Side-chain swaps in a minibinder against FliW

The target is flagellar assembly factor FliW, from Bacillales.

Target sequence: MKIQSTILGQVEASESEILTFEKGLPGFENENNFILLSIEGNEVYQILQSIHSKEIGFVTANPYLFTSDYTFHLDESTVETLNIESEEDIIALAIVTVKEPFNTSTVNLKAPVIINTTSKKAKQCILENTDYPIRYAIDAQLQKDKG

Starting binder: MESKDEIALEFISLFGGQGDNGEELEEALEKVKDPEEALEVAYKYYGIKDFEELEEYLEKYKKYLREFLNQ

Modelled complex:
Amino acid sequence: MKIQSTILGQVEASESEILTFEKGLPGFENENNFILLSIEGNEVYQILQSIHSKEIGFVTANPYLFTSDYTFHLDESTVETLNIESEEDIIALAIVTVKEPFNTSTVNLKAPVIINTTSKKAKQCILENTDYPIRYAIDAQLQKDKG
Amino acid sequence: MESKDEIALEFISLFGGQGDNGEELEEALEKVKDPEEALEVAYKYYGIKDFEELEEYLEKYKKYLREFLNQ
């Protein structure tokens, strides 16, 4: 199928890769179907793109790239909603707030998008029992990695 | 030119906060209920006067974003 994105243009994708957000995302509750679009040559960022609205897309990244011991526990309602049968099927993506200049951009480590890769169901979850920041500076991790 | 609804939605998507408690622009965009309110926010923070200018601003920002994502 062909997906339209105002960020990436037209992209070919498989219907089997469509992620279902039963209640959408905060602020976008009527957007129920998204797909992760890879960016050639970029191993850090992906676009979580609405299938229905070409204008709606979010820059996302693997939160583990910003803190290597990133961990979370899902409550029972989330496990039921996402139809989770195995922890091995769960991935987390952090939404990036991109700013100009890029080094002022932040990553939301507190409220990841949780995806069940088998059921293709997803939800943004707030990690209530963690001290992860909503606004983790992108350049803080880069400076630590550089030494 | 895209419709005003599409332009406003893209502005909110690209500049709206995700769980944000600290940025005036992002907080203002959370309250927007129609395209004209989005344009009022764009005017207040960027001096953008109409939807044609807003669309041009968004295209410039996306060009910057694509350059970063294609590095």
């Amino acid at each position: 199928m062909k997906i339209q994105s105002t960020i990436l243009g037209q992209v070919e994708a498989s219907e089997s890769e469509i992620l279902t957000f039963e209640k959408g995302l905060p602020g976008f509750e009527n957007e129920n179907n998204f797909i992760l679009l890879s960016i050639e040559g970029n191993e850090v960022y992906q676009i979580l793109q609405s299938i229905h609205s070409k204008e709606i897309g979010f820059v996302t990244a693997n939160p583990y790239l910003f803190t290597s011991d990133y961990t979370f526990h899902l409550d029972e309602s989330t496990v039921e909603t996402l139809n989770i049968e195995s922890e091995e099927d769960i991935i987390a993506l952090a939404i990036v707030t991109v700013k100009e200049p890029f080094n002022t951009s932040t990553v939301n480590l507190k409220a990841p998008v949780i995806i069940n890769t088998t059921s293709k169901k997803a939800k943004q979850c707030i990690l209530e029992n963690t001290d992860y920041p909503i606004r983790y500076a992108i350049d803080a991790q880069l400076q630590k990695d550089k030494g | 030119m895209e419709s005003k609804d599409e332009i406003a939605l893209e502005f909110i998507s690209l500049f709206g906060g995700q769980g944000d408690n600290g940025e005036e622009l992002e907080e203002a965009l959370e309250k927007v209920k129609d395209p004209e309110e989005a344009l009022e926010v764009a005017y207040k923070y960027y001096g953008i006067k109409d939807f044609e200018e807003l669309e041009e601003y968004l295209e410039k920002y996306k060009k910057y974003l694509r350059e970063f994502l294609n590095q």

All structures and binding effects here come from prediction, not from laboratory measurement.

1. p.Glu26Met + p.Tyr61His + p.Leu65Phe + p.Leu69Met. In the starting binder, our first parent, Glu26 grazes the target and Tyr61 hydrogen-bonds to the backbone of target Val98. Leu65 rests against target Ile7 and Val98, and Leu69 against target Ile39 and Tyr45. According to the prediction, this variant binds far worse than the parent. It has no reliable placement. Reshaping both leucines may spoil a hydrophobic fit, but no single swap can be blamed.

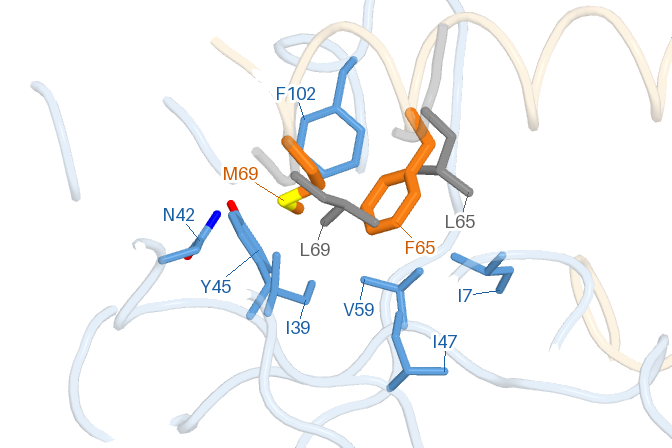
Binder swaps p.Leu65Phe + p.Leu69Met near target Ile7, Ile39 and Tyr45, with old side chains gray, new ones orange and target residues blue. Here and below, any dashes link polar atoms that lie close in one sampled model; the text follows the consensus of the predictions, so the two can differ.

2. p.Leu29Ile. Leu29, in the binder's second helix, has no consistent target contact. In simulations of the complex, the variant binds far less favorably, with no dependable pose. Contacts don't explain this; perhaps beta-branched isoleucine disturbs the binder's own fold.

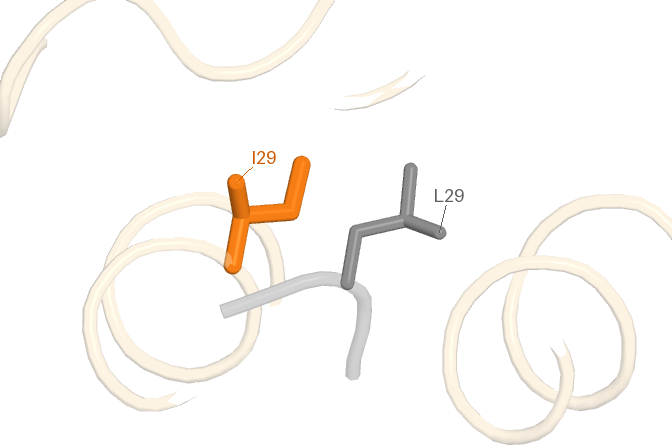
The p.Leu29Ile site, with no target residue close enough to draw.

3. p.Ser13Asn + p.Gln18Asn + p.Glu26Gln + p.Tyr61Arg. Ser13 sits against target Phe28 and hydrogen-bonds to the target's Gly57 backbone. Gln18 bonds to target Gln124, Tyr61 bonds to the target's Val98 backbone, and Glu26 is peripheral. Predicted target engagement is greatly reduced. The model cannot place this variant confidently, so lost hydrogen bonds or crowding at position 13 are only guesses.

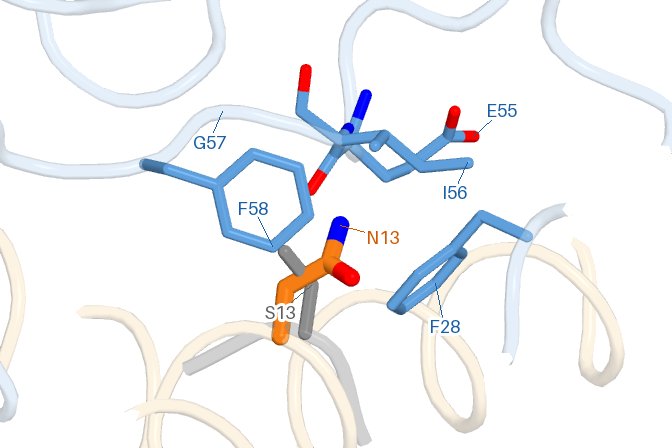
The p.Ser13Asn swap laid onto the parent's pose, near target Phe28 and Gly57.

4. p.Glu2Met + p.Leu9Arg + p.Gln18Ser + p.Tyr64Leu. Glu2 forms a salt bridge with target Lys54, Leu9 leans on target Ile56, and Gln18 bonds to target Gln124. Tyr64 lies against target Glu100 and Phe102. Think of this set as a predicted upgrade to binding, and as the new parent. Arg9 keeps the Ile56 contact and adds a salt bridge to target Glu55. Ser18 still bonds to Gln124 and touches target Ile95, while Met2 and Leu64 only brush the target. Arginine plausibly suits neighboring acidic and greasy residues, but its contribution isn't isolated.

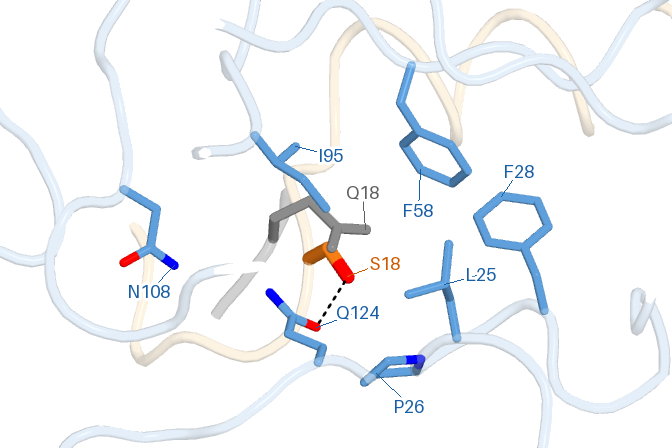
The p.Gln18Ser swap near target Ile95, Asn108 and Gln124.

5. p.Glu30Ser. Glu30, in the second helix, makes no lasting target contact. The swap is predicted to stabilize the complex and is carried forward. Ser30 makes no steady contact either, and the salt bridge from binder Glu23 to target Lys99 disappears, so the contacts leave the gain unexplained.

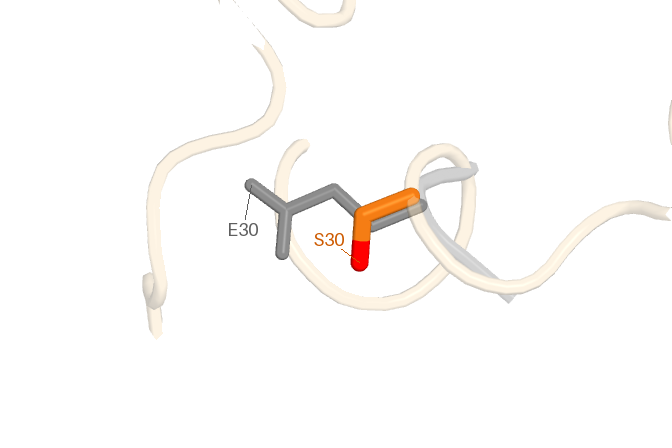
The p.Glu30Ser site, with no target residue within drawing range.

6. p.Ser13Gly. In this parent, Ser13 nestles against target Phe28, Ile56 and Phe58 and bonds to the target backbone at Glu55 and Gly57. The binder bearing glycine is predicted to perform about like the parent, which stays. Gly13 only skims that surface, but the pose shifts, bringing binder Glu10 and Lys62 against target Thr6. Such contacts may compensate for the missing hydroxyl.

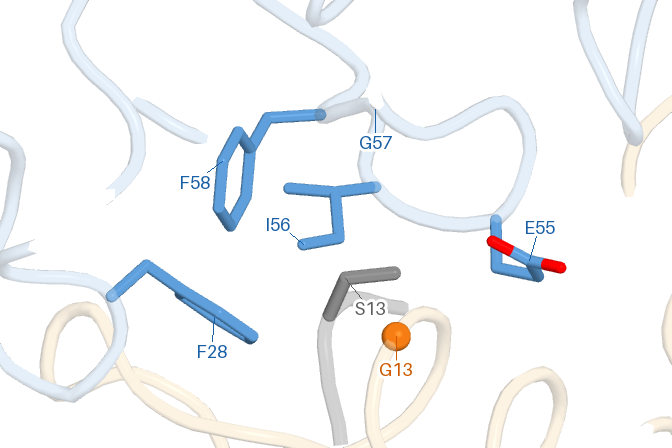
The p.Ser13Gly swap beside target Phe28 and the Glu55 to Phe58 stretch.

7. p.Phe15Tyr. Phe15, in the first helix, rests on target Val98. The prediction has this variant binding worse than the parent. Tyr15 merely grazes target Thr97, and binder Ser13 loses its bond to target Gly57. The added hydroxyl probably fits this nonpolar contact poorly.

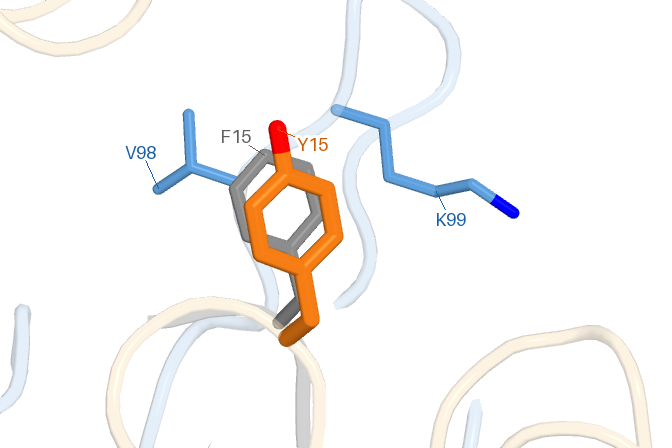
The p.Phe15Tyr swap near target Val98 and Lys99.

8. p.Ser13Leu. Ser13 lies against target Phe28 and bonds to the nearby target backbone. In the simulated complex, the variant binds much less favorably. Leu13 touches target Phe28, Ile56, Gly57 and Phe58 but loses those hydrogen bonds, and binder Ile12 comes off Phe28. Since glycine is tolerated, bulk is a likelier problem than the absent hydroxyl.

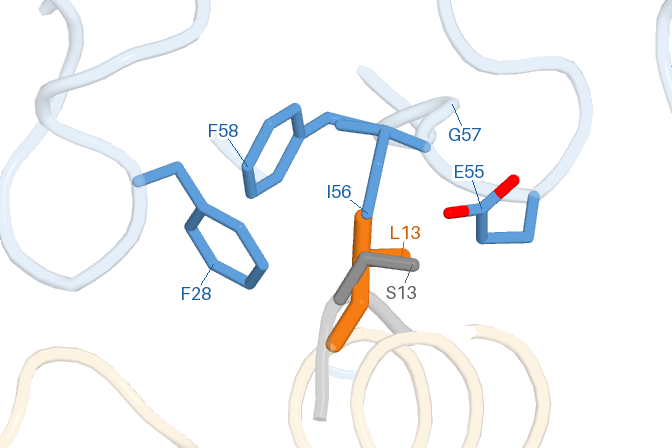
The p.Ser13Leu swap among target Phe28, Ile56, Gly57 and Phe58.

9. p.Phe68Pro. Phe68, in the fourth helix, contacts target Tyr45 and Phe102. Modelled target engagement falls sharply, and no trustworthy pose emerges. Proline removes the aromatic ring and a backbone NH, so both packing and helix probably suffer.

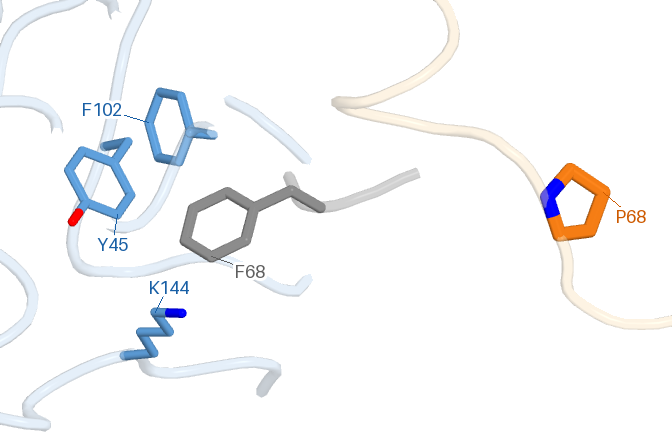
The p.Phe68Pro swap laid onto the parent's pose, near target Tyr45 and Phe102.

10. p.Leu65Lys. Leu65 presses against target Phe102 in this parent. Consider this a large predicted downgrade to binding. The variant has no convincing placement, plausibly because burying a charge on this hydrophobic surface is costly.

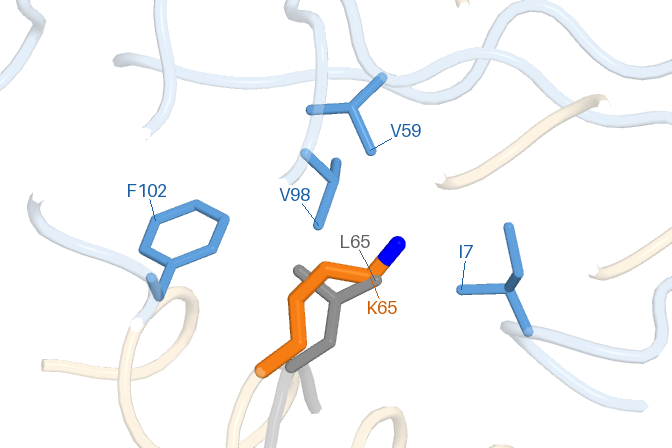
The p.Leu65Lys swap near target Ile7, Val59, Val98 and Phe102.

11. p.Glu6Ile + p.Asp20Phe + p.Tyr61Glu + p.Phe68Ser. Glu6 sits by the like-charged target Glu55, and Asp20 touches target Ile134. Tyr61 lies along target Val98 to Glu100, while Phe68 meets target Tyr45 and Phe102. The set is computed to destabilize the complex severely. Ile6 removes one charge conflict, but Glu61 creates another with Glu100, and Ser68 no longer reaches Tyr45. These costs may outweigh Phe20's new contacts, which include target Pro26 and Ile126.

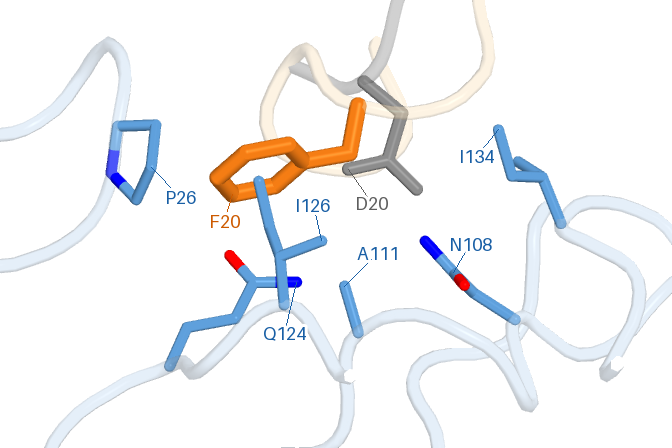
The p.Asp20Phe swap near target Pro26, Ala111, Gln124 and Ile126.

12. p.Ser18Gln. Ser18, in a binder loop, hydrogen-bonds to target Gln124. The binder with glutamine restored is expected to perform about as well as the parent, so serine stays. Gln18 bonds to the same partner, suggesting that either polar side chain serves and that variant 4 owes its gain mostly to its other swaps.

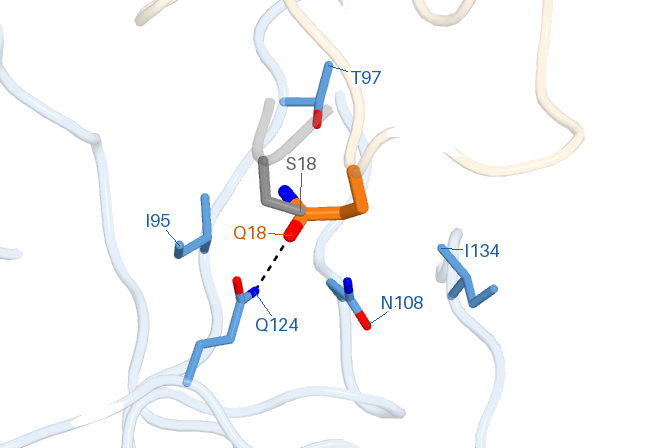
The p.Ser18Gln swap near target Asn108 and Gln124, with the old binder laid onto the new pose.

13. p.Gly22Ala. Gly22 is a loop residue at the fringe of target Arg135. By the prediction, the variant binds worse than the parent. Ala22 makes equally light contact, while binder Ser13 slips off target Ile56. The loop may need a backbone shape that glycine adopts more easily.

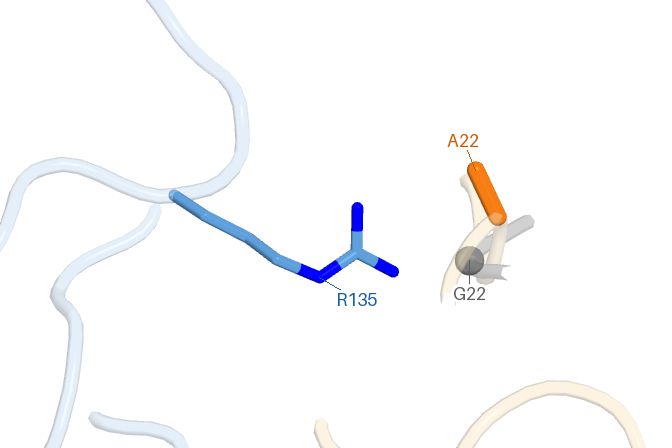
The p.Gly22Ala swap beside target Arg135.

14. p.Arg9Gln + p.Glu26Val + p.Phe68Tyr + p.Leu69Arg. Arg9 and Glu26 form salt bridges with target Glu55 and Arg135, respectively. Phe68 touches target Tyr45 and Phe102, and Leu69 touches target Ile39 and Tyr45. In simulation, the variant binds far less favorably. The pose shifts and both salt bridges go. Tyr68 retains only Tyr45, and Arg69 leaves the hydrophobic patch for target Gly41. Any of these losses could contribute.

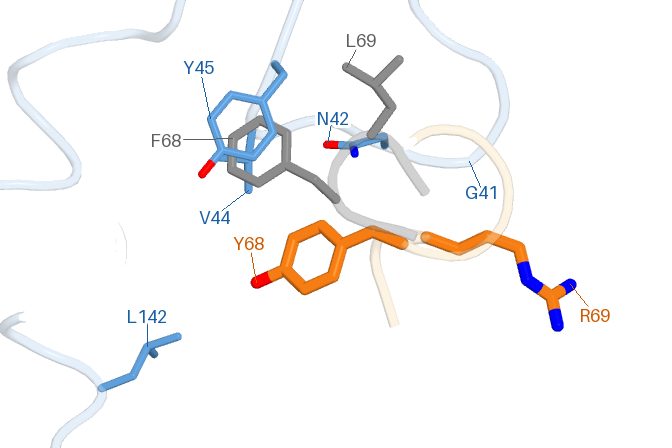
The p.Phe68Tyr + p.Leu69Arg swaps near target Gly41, Asn42 and Tyr45, with the old binder laid onto the new pose.

15. p.Ile12Pro. Ile12 leans on target Phe28 from the first helix. The computed effect on target engagement is a steep reduction, with no credible pose. Proline likely distorts the helix that also presents binder Arg9 and Ser13.

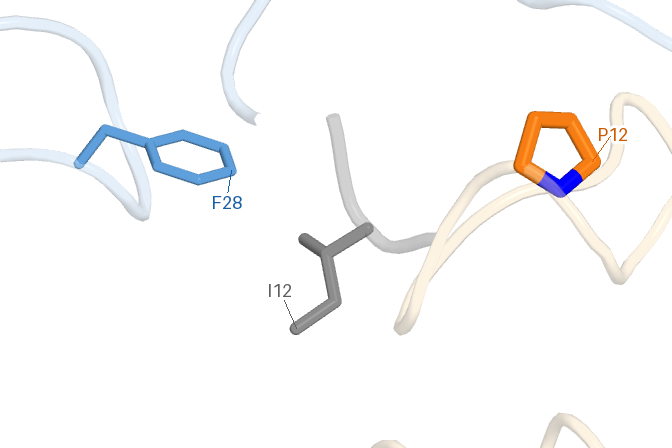
The p.Ile12Pro swap laid onto the parent's pose, beside target Phe28.

16. p.Leu14Phe. Leu14 makes a backbone-to-backbone hydrogen bond with target Val98. Count this as a predicted upgrade to binding, making it the new parent. Phe14 reaches target Ile7 and the pose shifts: binder Tyr61 bonds to the Val98 backbone, and binder Leu64 settles against Val98 as binder Phe15 leaves it. The larger ring probably fills hydrophobic space better, though the rearrangement may matter too.

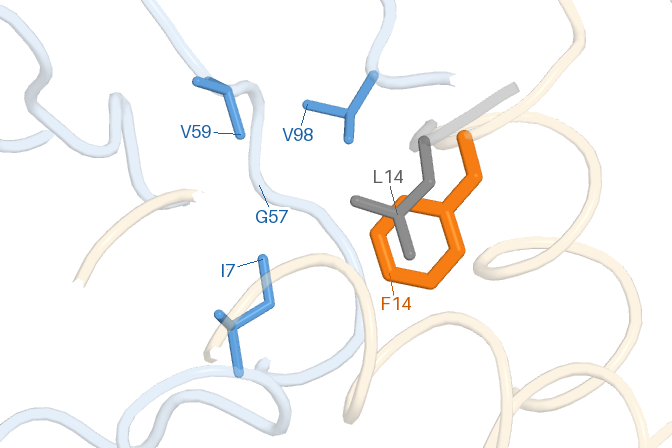
The p.Leu14Phe swap near target Ile7, Val59 and Val98.

17. p.Arg9Lys + p.Glu26Phe + p.Tyr61His + p.Leu69Ile. Arg9 pairs with target Glu55, Glu26 now lacks a steady contact, and Tyr61 bonds to the target's Val98 backbone. Leu69 spans target Ile39, Tyr45 and Ile47. These swaps are predicted to destabilize the complex greatly. In a shifted pose, Phe26 finds target Pro26, but Lys9 loses the salt bridge, His61 loses the backbone bond, and Ile69 keeps only Ile39. Similar chemistry apparently doesn't guarantee the same reach, although the individual costs are unknown.

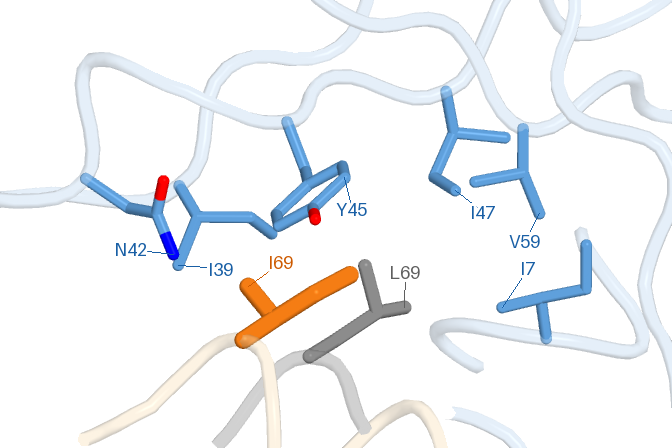
The p.Leu69Ile swap near target Ile39, Tyr45 and Ile47.

18. p.Glu10Asn. Glu10 hydrogen-bonds to target Thr6 and rests against target Glu55. The binder bearing asparagine is predicted to underperform the parent. Asn10 bonds to the Glu55 backbone instead, and binder Glu67 loses touch with target Phe102. The shorter side chain probably cannot reach Thr6.

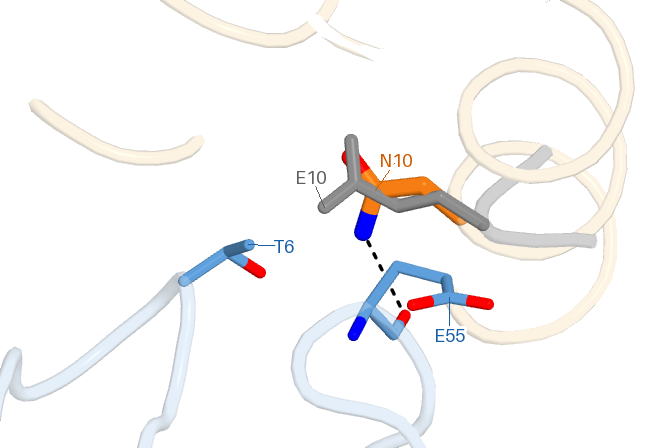
The p.Glu10Asn swap near target Thr6 and Glu55.

The best design overall is variant 16, carrying p.Glu2Met + p.Leu9Arg + p.Leu14Phe + p.Gln18Ser + p.Glu30Ser + p.Tyr64Leu. It is predicted to bind far better than the start, with a confidently modelled interface.

Final binder: MMSKDEIAREFISFFGGSGDNGEELEEALSKVKDPEEALEVAYKYYGIKDFEELEEYLEKYKKLLREFLNQ

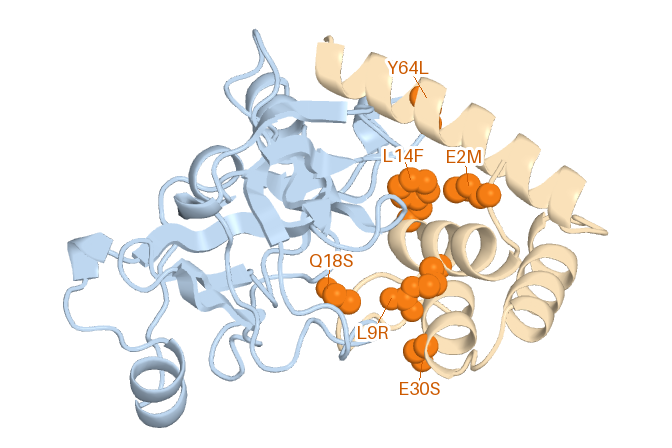
The final complex, with the target pale blue, the binder pale orange and side chains that differ from the start as orange spheres.

So what does FliW want? The predictions favor an interface carried by the binder's first and fourth helices. On the first, they favor Ile12 against target Phe28, a small residue at 13, Phe14 against target Ile7, phenylalanine over tyrosine at 15, and Glu10 reaching target Thr6. Arg9 complements target Glu55 and Ile56, though it is only tested alongside other swaps.

On the fourth helix, they favor nonpolar side chains: Leu65 against target Ile7 and Val98, Phe68 against target Tyr45 and Phe102, and Leu69 against target Ile39, Tyr45 and Ile47. Tyr61 adds a hydrogen bond to the target backbone. Support for Tyr61 and Leu69 likewise comes from grouped swaps.

The predictions disfavor proline in these helices, bulk at 13, lysine at 65 and possibly an acid at 61. They also favor Gly22, Leu29 and Ser30, so even binder positions with little or no target contact deserve care.